# Side-chain swaps in a minibinder against Orf141b gp

The starting design was an 80-residue minibinder modelled against the target Orf141b gp, which it met with two helices, a strand and the neighbouring loops.

Target sequence: MVGLAEALDEWLKTVASIGNLTPAEQVEITTAGAKVFKKELEEVTREKHYSRKKNPKFGHMADGLAIQSTNADGRKNGVSTVGWKNNYHAQNARRLNDGTKKYRADHFVTNVQNDSTVQKKVLLEKKRNTKNSLEEKEGCD

Starting binder sequence: SALTRLVRILLGMPSADDADPGAVRFRPGPETPAELERAIRETTALLDELARTGEASPRELRIARRARRFYVAEWRAANR

Modelled complex:
């Protein structure tokens, strides 16, 4: 808990000190955070929902995660999305996370979203990338 | 906890009620005036809850207040 609060406090100080971020800088920062989350989610997906090579068309769900660094219209607006490359896996993840009549929800995605250790890692990576963007903007090597 | 809720707001991650487990979004923060208004409402509601319950430490309250001030400043910039 102390680690999450410190990470958040440092992030807020960093943001306040830059004033304005461009959409390109914002995308770099959110993508950096999304990569941390994607890695954590891949590990959890492999642990909980990895099976034999059952789907020759779509492959394993754990191997199907991707980051999209655009909004739905393909514009770079600062948003990054961690999701599955194909709808088959995305729908399966929704069913496993939220549950169905057939099986109980396991919340494997939302548990990663709410994990304070994951949140801390995401914030620290965003902070580091914000500092890198500021240094490049100033022209320092 | 209150802090993890605040972190979700700042990361642009929707609440569990609005979550899409098939496509987790990571926003730089609220961008549009409407998104900024929501972030201001959510951080205000969080601060009101913490004041009512007394559950947050002084440090957590300070962080939440700073976050709300940041969103208000961004909202003003977005509306110029």
């Amino acid at each position: 808990m102390v680690g999450l609060a410190e990470a958040l406090d440092e992030w807020l100080k960093t943001v306040a000190s830059i004033g304005n971020l461009t959409p390109a800088e914002q995308v770099e920062i959110t993508t950096a955070g999304a990569k941390v989350f994607k890695k954590e989610l891949e590990e959890v997906t492999r642990e909980k929902h990895y099976s034999r090579k059952k789907n020759p068309k779509f492959g394993h769900m754990a191997d199907g995660l991707a980051i999209q660094s655009t909004n739905a219209d393909g514009r770079k607006n600062g948003v990054s999305t961690v999701g599955w490359k194909n709808n088959y896996h995305a729908q399966n993840a929704r069913r496993l996370n939220d549950g169905t009549k057939k099986y109980r929800a396991d919340h494997f995605v939302t548990n990663v979203q709410n994990d304070s250790t994951v949140q801390k890692k995401v914030l620290l990576e965003k902070k580091r990338n914000t500092k890198n963007s500021l240094e490049e903007k100033e022209g320092c090597d | 906890s209150a802090l993890t809720r605040l972190v979700r707001i700042l990361l642009g991650m929707p609440s569990a009620d609005d979550a899409d487990p098939g496509a987790v979004r990571f926003r730089p923060g609220p961008e549009t005036p409407a998104e900024l208004e929501r972030a201001i409402r959510e951080t205000t509601a969080l601060l009101d809850e913490l004041a009512r319950t007394g559950e947050a430490s002084p440090r957590e309250l300070r962080i939440a207040r700073r976050a709300r001030r940041f969103y208000v400043a961004e909202w003003r910039a977005a509306n110029r």

The binder's first helix laid L3, L6, V7, L10 and L11 across a hydrophobic surface that included target L4, L8 and L123. In the binder's strand, V24 and F26 made backbone hydrogen bonds with target V82 and S80, and both touched target F37. Its third helix ran along the target's N-terminal helix, where binder R66 formed a salt bridge with D9. All structures and outcomes described here were computed, not measured.

## 1. L6A, R8M and F26L

Binder L6 touched target L8, R8 hydrogen-bonded to target N114, and F26 lay against target A34, F37, V82 and V122. The predicted effect of the three swaps was neutral, so the starting sequence remained the working design. A6 and M8 made little contact, while L26 touched target G33 and A34. Its backbone bond to target S80 survived, which may explain the tolerance.

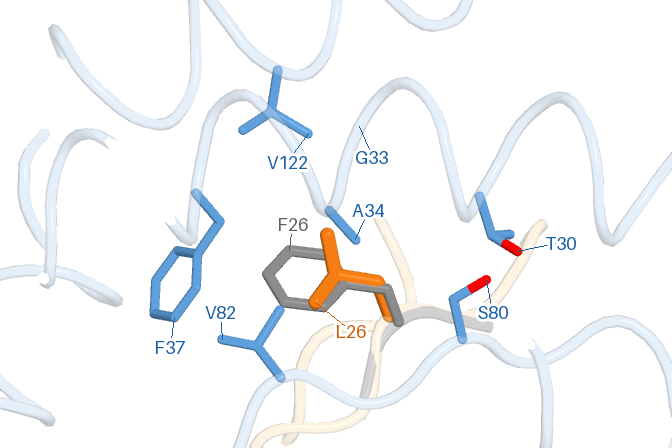
F26L, with the old side chain in gray, the new one in orange, and target residues including A34, F37 and S80 in blue. The close-ups each come from a single predicted structure, whose polar contacts are dashed; the text counts only contacts that most of the models share.

## 2. V24W

Binder V24 sat against target F37 and Q113. Tryptophan here was predicted to weaken binding. The candidate could not be placed reliably, perhaps because the indole was too bulky to fit beside the paired strands.

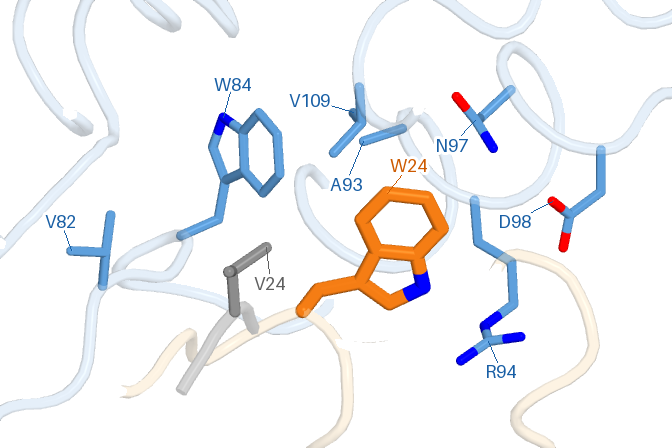
V24W near target V82, W84, R94 and V109.

## 3. R8D, M13F and A67Q

Binder R8, M13 and A67 contacted target N114, Q113 and L12, respectively. The predicted effect was strongly negative. With no dependable model of the complex, the charge reversal, the added ring and the polar group beside a leucine all remained possible causes.

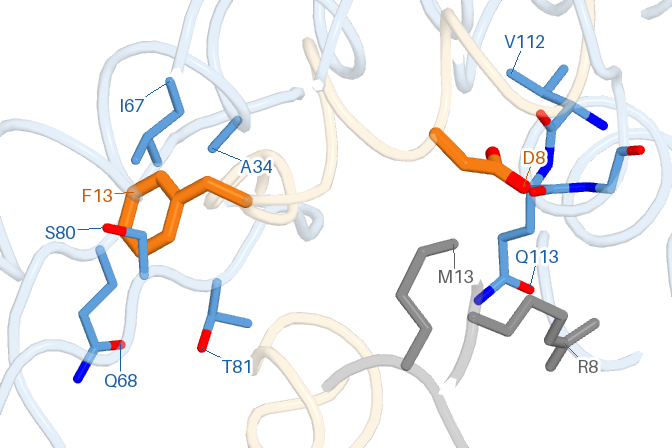
M13F and R8D, overlaid on the earlier pose, with target T81, Q113 and N114.

## 4. L3I, V24F and P28L

Binder L3 touched target L4, A5 and L8, V24 paired with target V82, and P28 rested against target Q26, T30 and G78. Predicted binding was essentially unchanged, and the swaps were not kept. The binder shifted: F24 reached target W84, A90 and A93 without pairing to V82, and L28 bonded to target S80. The new packing may have offset losses such as binder D20's salt bridge to target R94.

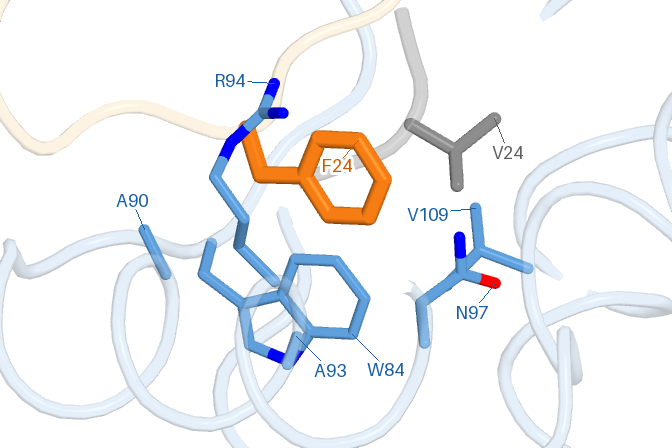
V24F among target W84, A90, A93 and R94, with the old binder overlaid on the new pose.

## 5. L11K, V24I and A78R

Binder L11 lay against target V122, L123 and K126, V24 touched target F37 and Q113, and A78 had no stable partner. This candidate was predicted to strengthen binding and became the working design. I24 kept the strand pairing and added target V109, whereas K11 only grazed target Q119 and R78 remained free. Isoleucine's extra carbon plausibly filled the site better, although its contribution was not isolated.

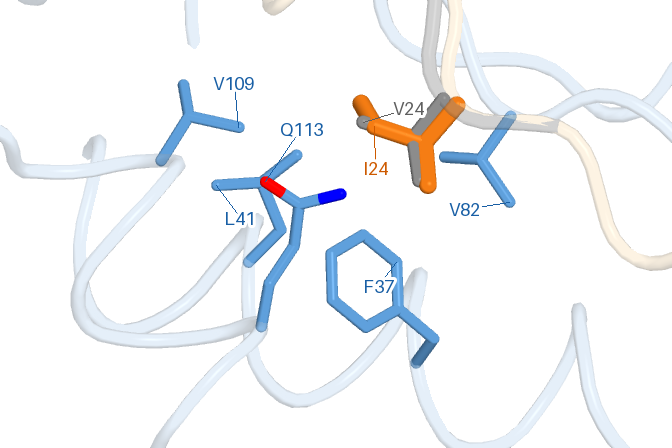
V24I beside target F37, V82, V109 and Q113.

## 6. P28Y, F70R and E74I

Binder P28 sat among target I18, Q26, T30 and G78, F70 covered target V15 and A16, and E74 made no lasting contact. Together the swaps had a negative predicted effect. Y28 extended to target W11, L21 and I29, while R70 and I74 only brushed the target helix. Either the altered loop contacts or the lost aromatic packing could have been responsible.

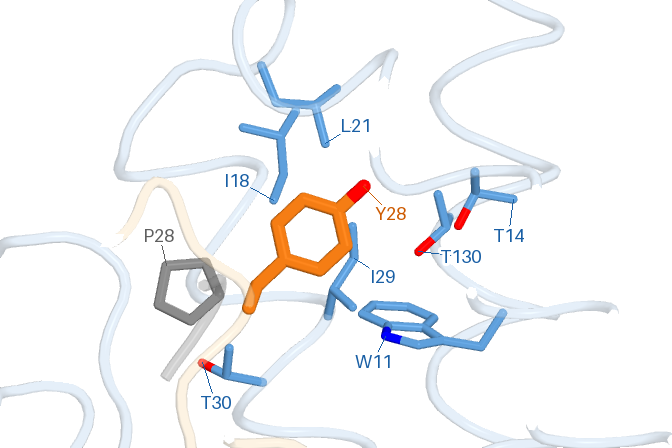
P28Y with target W11, I18, L21 and I29.

## 7. L10E, I24K and P28D

Binder L10 touched target L8, I24 met target F37 and V109, and P28 lay by target I18 and T30. These swaps were predicted to weaken binding greatly, and no reliable pose emerged. Placing three charges at packed sites probably cost too much in lost hydration.

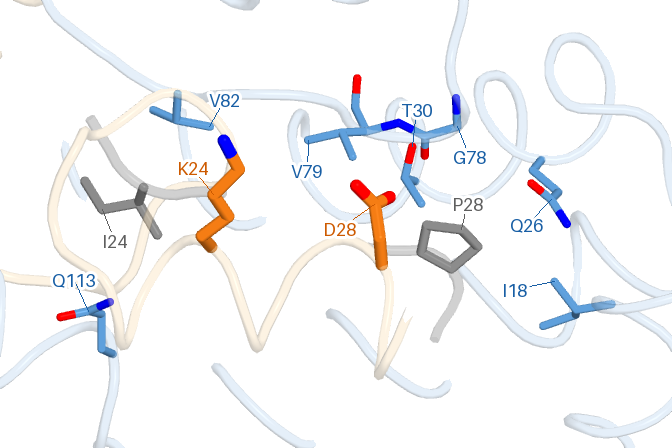
P28D and I24K, overlaid on the earlier pose, near target Q26, T30, V82 and Q113.

## 8. K11A, F70I and E74I

Binder K11 grazed target Q119, F70 covered target V15 and A16, and E74 was unengaged. The predicted effect was positive, and all three swaps were carried forward. I70 settled on target L12, I74 took over V15 and A16, and the backbone of A11 bonded to target K126. The two isoleucines may have spread hydrophobic contact further along the helix.

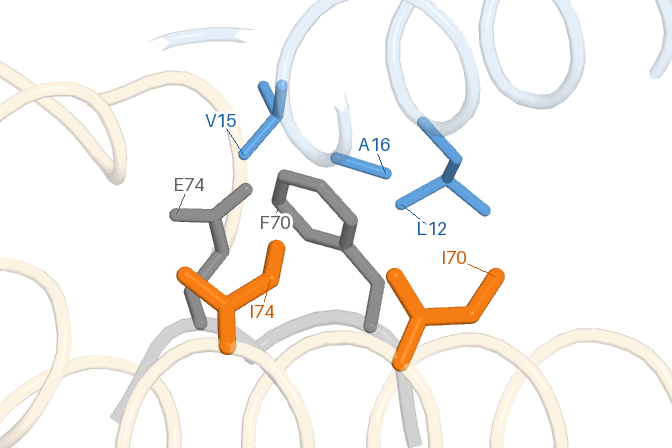
F70I and E74I along target L12, V15 and A16, with the old binder overlaid on the new pose.

## 9. R8M, F26R and T32S

Binder R8 bonded to target N114, F26 touched target G33, A34, F37 and V82, and T32 met target Q26. Binding was predicted to weaken. M8 moved to target Q113, S32 lost contact, and R26 kept its backbone bond but left target F37 and V82. Its charge, near target K126, was a likely liability, since R8M had also appeared in a neutral candidate.

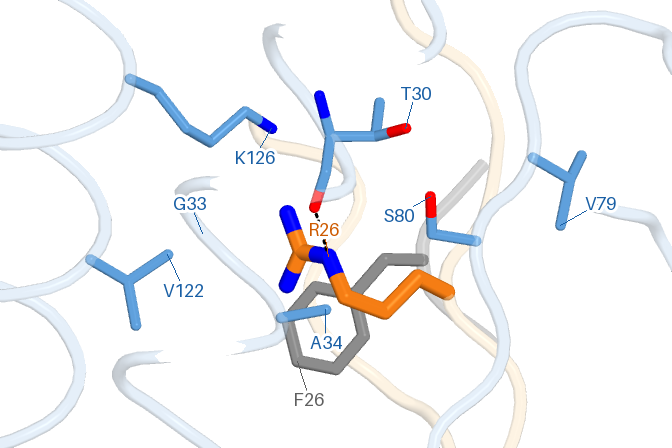
F26R near target T30, A34, S80 and K126.

## 10. R25V, F26P and I74R

Binder R25 touched target V79, F26 paired with target S80, and I74 covered target V15 and A16. The candidate had a large negative predicted effect. The pose moved, and P26, which lacks an amide hydrogen, no longer bonded to target S80. R74 scarcely reached target V15, so both the strand and the helix probably suffered.

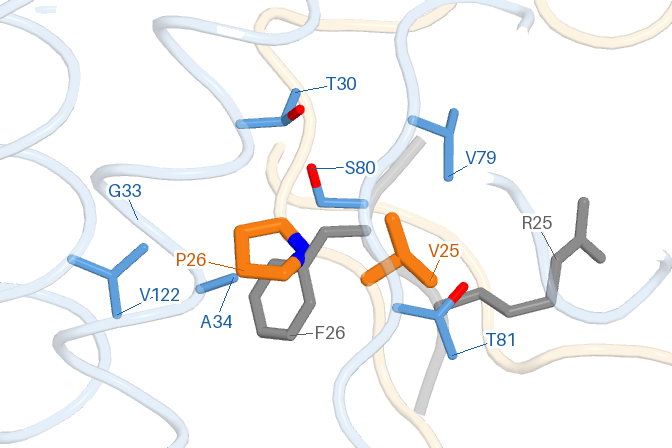
F26P and R25V beside target G33, A34, V79 and S80.

## 11. I70R

Binder I70 rested on target L12. This single swap was predicted to strengthen binding substantially and entered the working design. R70 kept that contact and formed a salt bridge with target D9, apparently outweighing repulsion from target K13. Binder R59 also gained a bridge to target E6. Arginine at position 70 had made no bridge in candidate 6, which suggested that its value depended on the surrounding sequence.

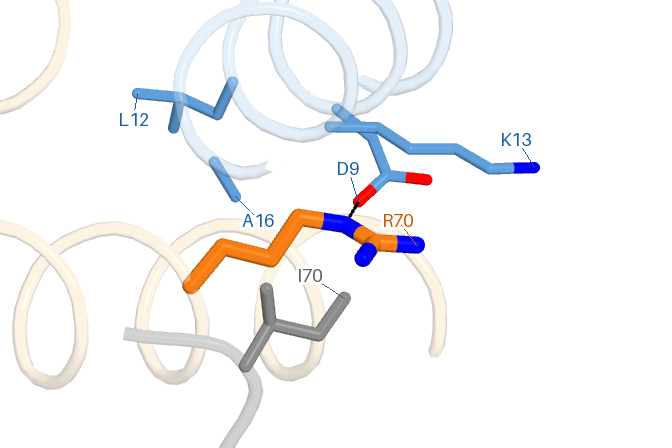
I70R with target D9, L12, K13 and A16.

## 12. R59F

Binder R59 formed a salt bridge with target E6. The predicted effect of phenylalanine was strongly negative. F59 touched target A5 and the binder's first helix regained some packing, but this apparently could not replace the charge pair.

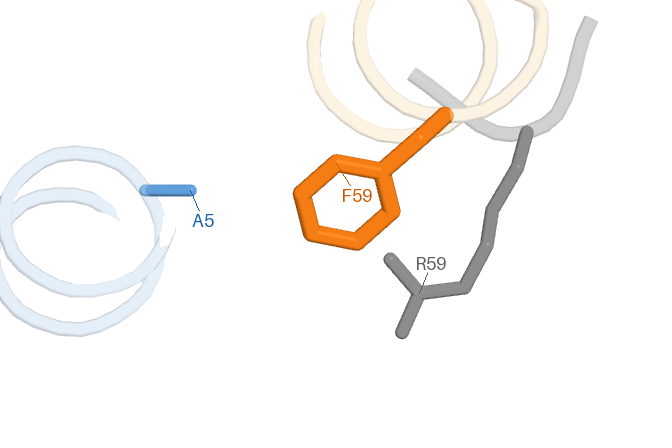
R59F beside target A5, with the old binder overlaid on the new pose.

## 13. E31K, R59Q and E60K

Binder E31 and E60 lightly touched target V79 and A5, respectively, while R59 paired with target E6. The combination was predicted to weaken binding sharply. K31 bonded to the backbone of target N77, but Q59 lost contact and K60 only skimmed target A5 and E6. As in candidate 12, the missing salt bridge was the likely cause.

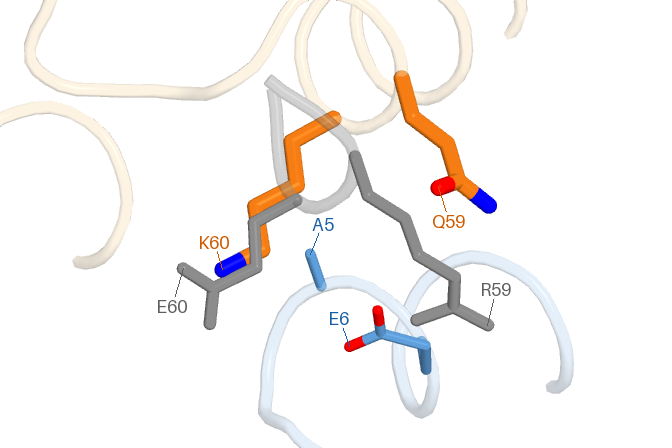
E60K and R59Q near target A5 and E6.

## 14. D20G, I24T and R25P

Binder D20 bridged to target R94, I24 touched target F37, V82, V109 and Q113, and R25 lay over target V79 and T81. Here the predicted effect was negative. T24 kept the strand pairing and hydrogen-bonded to target Q113, but packed less extensively, and G20 and P25 made only faint contacts. Any of these losses could have contributed.

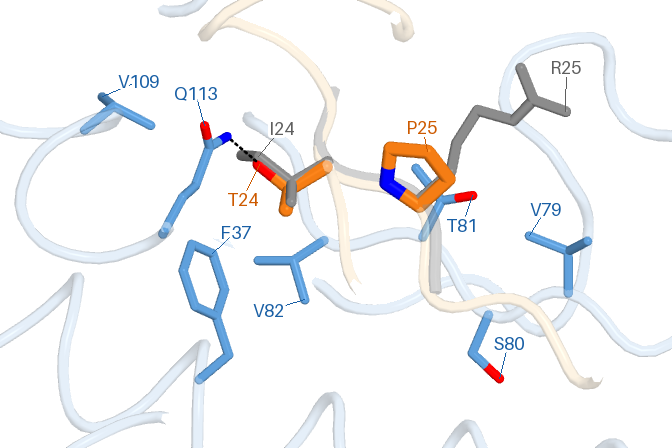
I24T and R25P with target F37, V79, T81, V82 and Q113.

## 15. A23H

Binder A23 made slight contact with target T81, V82 and G83. Histidine left predicted binding about the same and was not retained. H23 leaned on target T81 and hydrogen-bonded to R94, so the contacts did not explain the lack of gain.

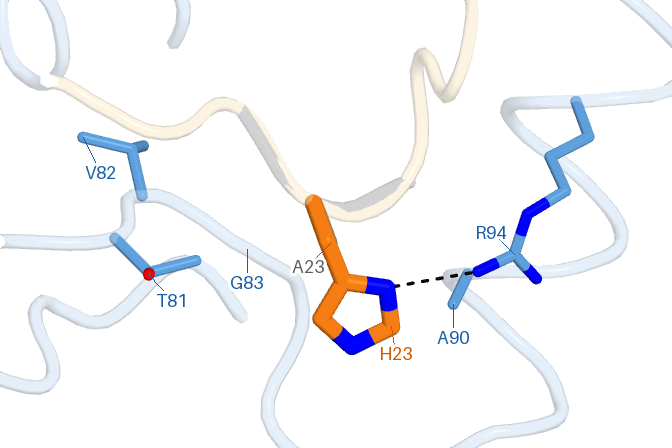
A23H near target T81, G83 and R94.

## 16. P28S, R66K and R70Q

Binder P28 touched target Q26, T30 and G78, while R66 and R70 both bridged to target D9. These swaps were predicted to weaken binding severely. In a shifted pose, K66 kept its bridge, Q70 contacted target L12 and V15 instead of D9, and S28 made only glancing contacts. The lost charge pair and the looser loop may both have mattered.

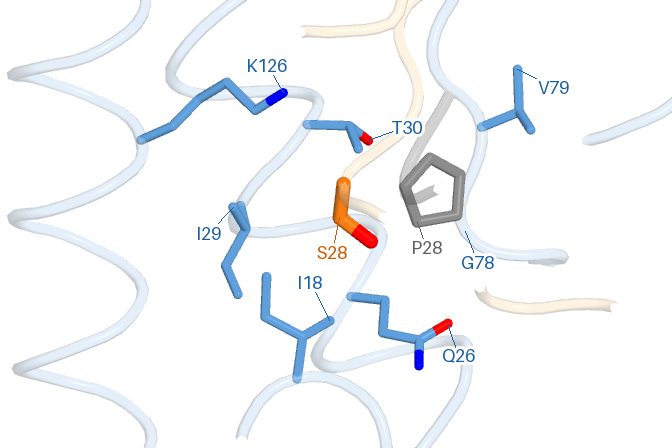
P28S among target I18, Q26, T30 and G78.

## The final design and what the predictions favored

Candidate 11 was the best design overall, with a confidently modelled interface and much stronger predicted binding than the start. Its net changes were L11A, V24I, F70R, E74I and A78R.

Final binder sequence: SALTRLVRILAGMPSADDADPGAIRFRPGPETPAELERAIRETTALLDELARTGEASPRELRIARRARRRYVAIWRARNR

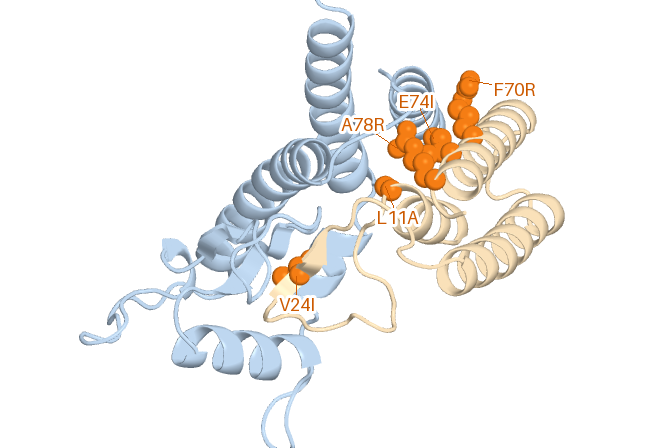
The final complex, with the target in pale blue, the binder in pale orange and the side chains that differ from the start as orange spheres.

The predictions favored a binder whose third helix complemented the target's N-terminal helix: arginine at 59 for target E6, arginines at 66 and 70 for target D9, and isoleucine at 74 for target L12, V15 and A16. Single swaps supported positions 59 and 70 most directly.

Along the binder's strand, they favored backbone pairing with target S80 and V82, a medium-sized hydrophobic residue such as isoleucine at 24, and a nonpolar one at 26. In the flanking loops, the best design retained binder D20 against target R94 and P28 against target Q26 and T30. The binder's first helix supplied hydrophobic contact with target L4 and L8, yet tolerated alanine at 6 or 11.

The clearest things to avoid were tryptophan at binder position 24 and loss of the salt bridge at 59. Combined swaps also argued, less conclusively, against charges at 10, 24, 26 or 28 and against proline within the strand.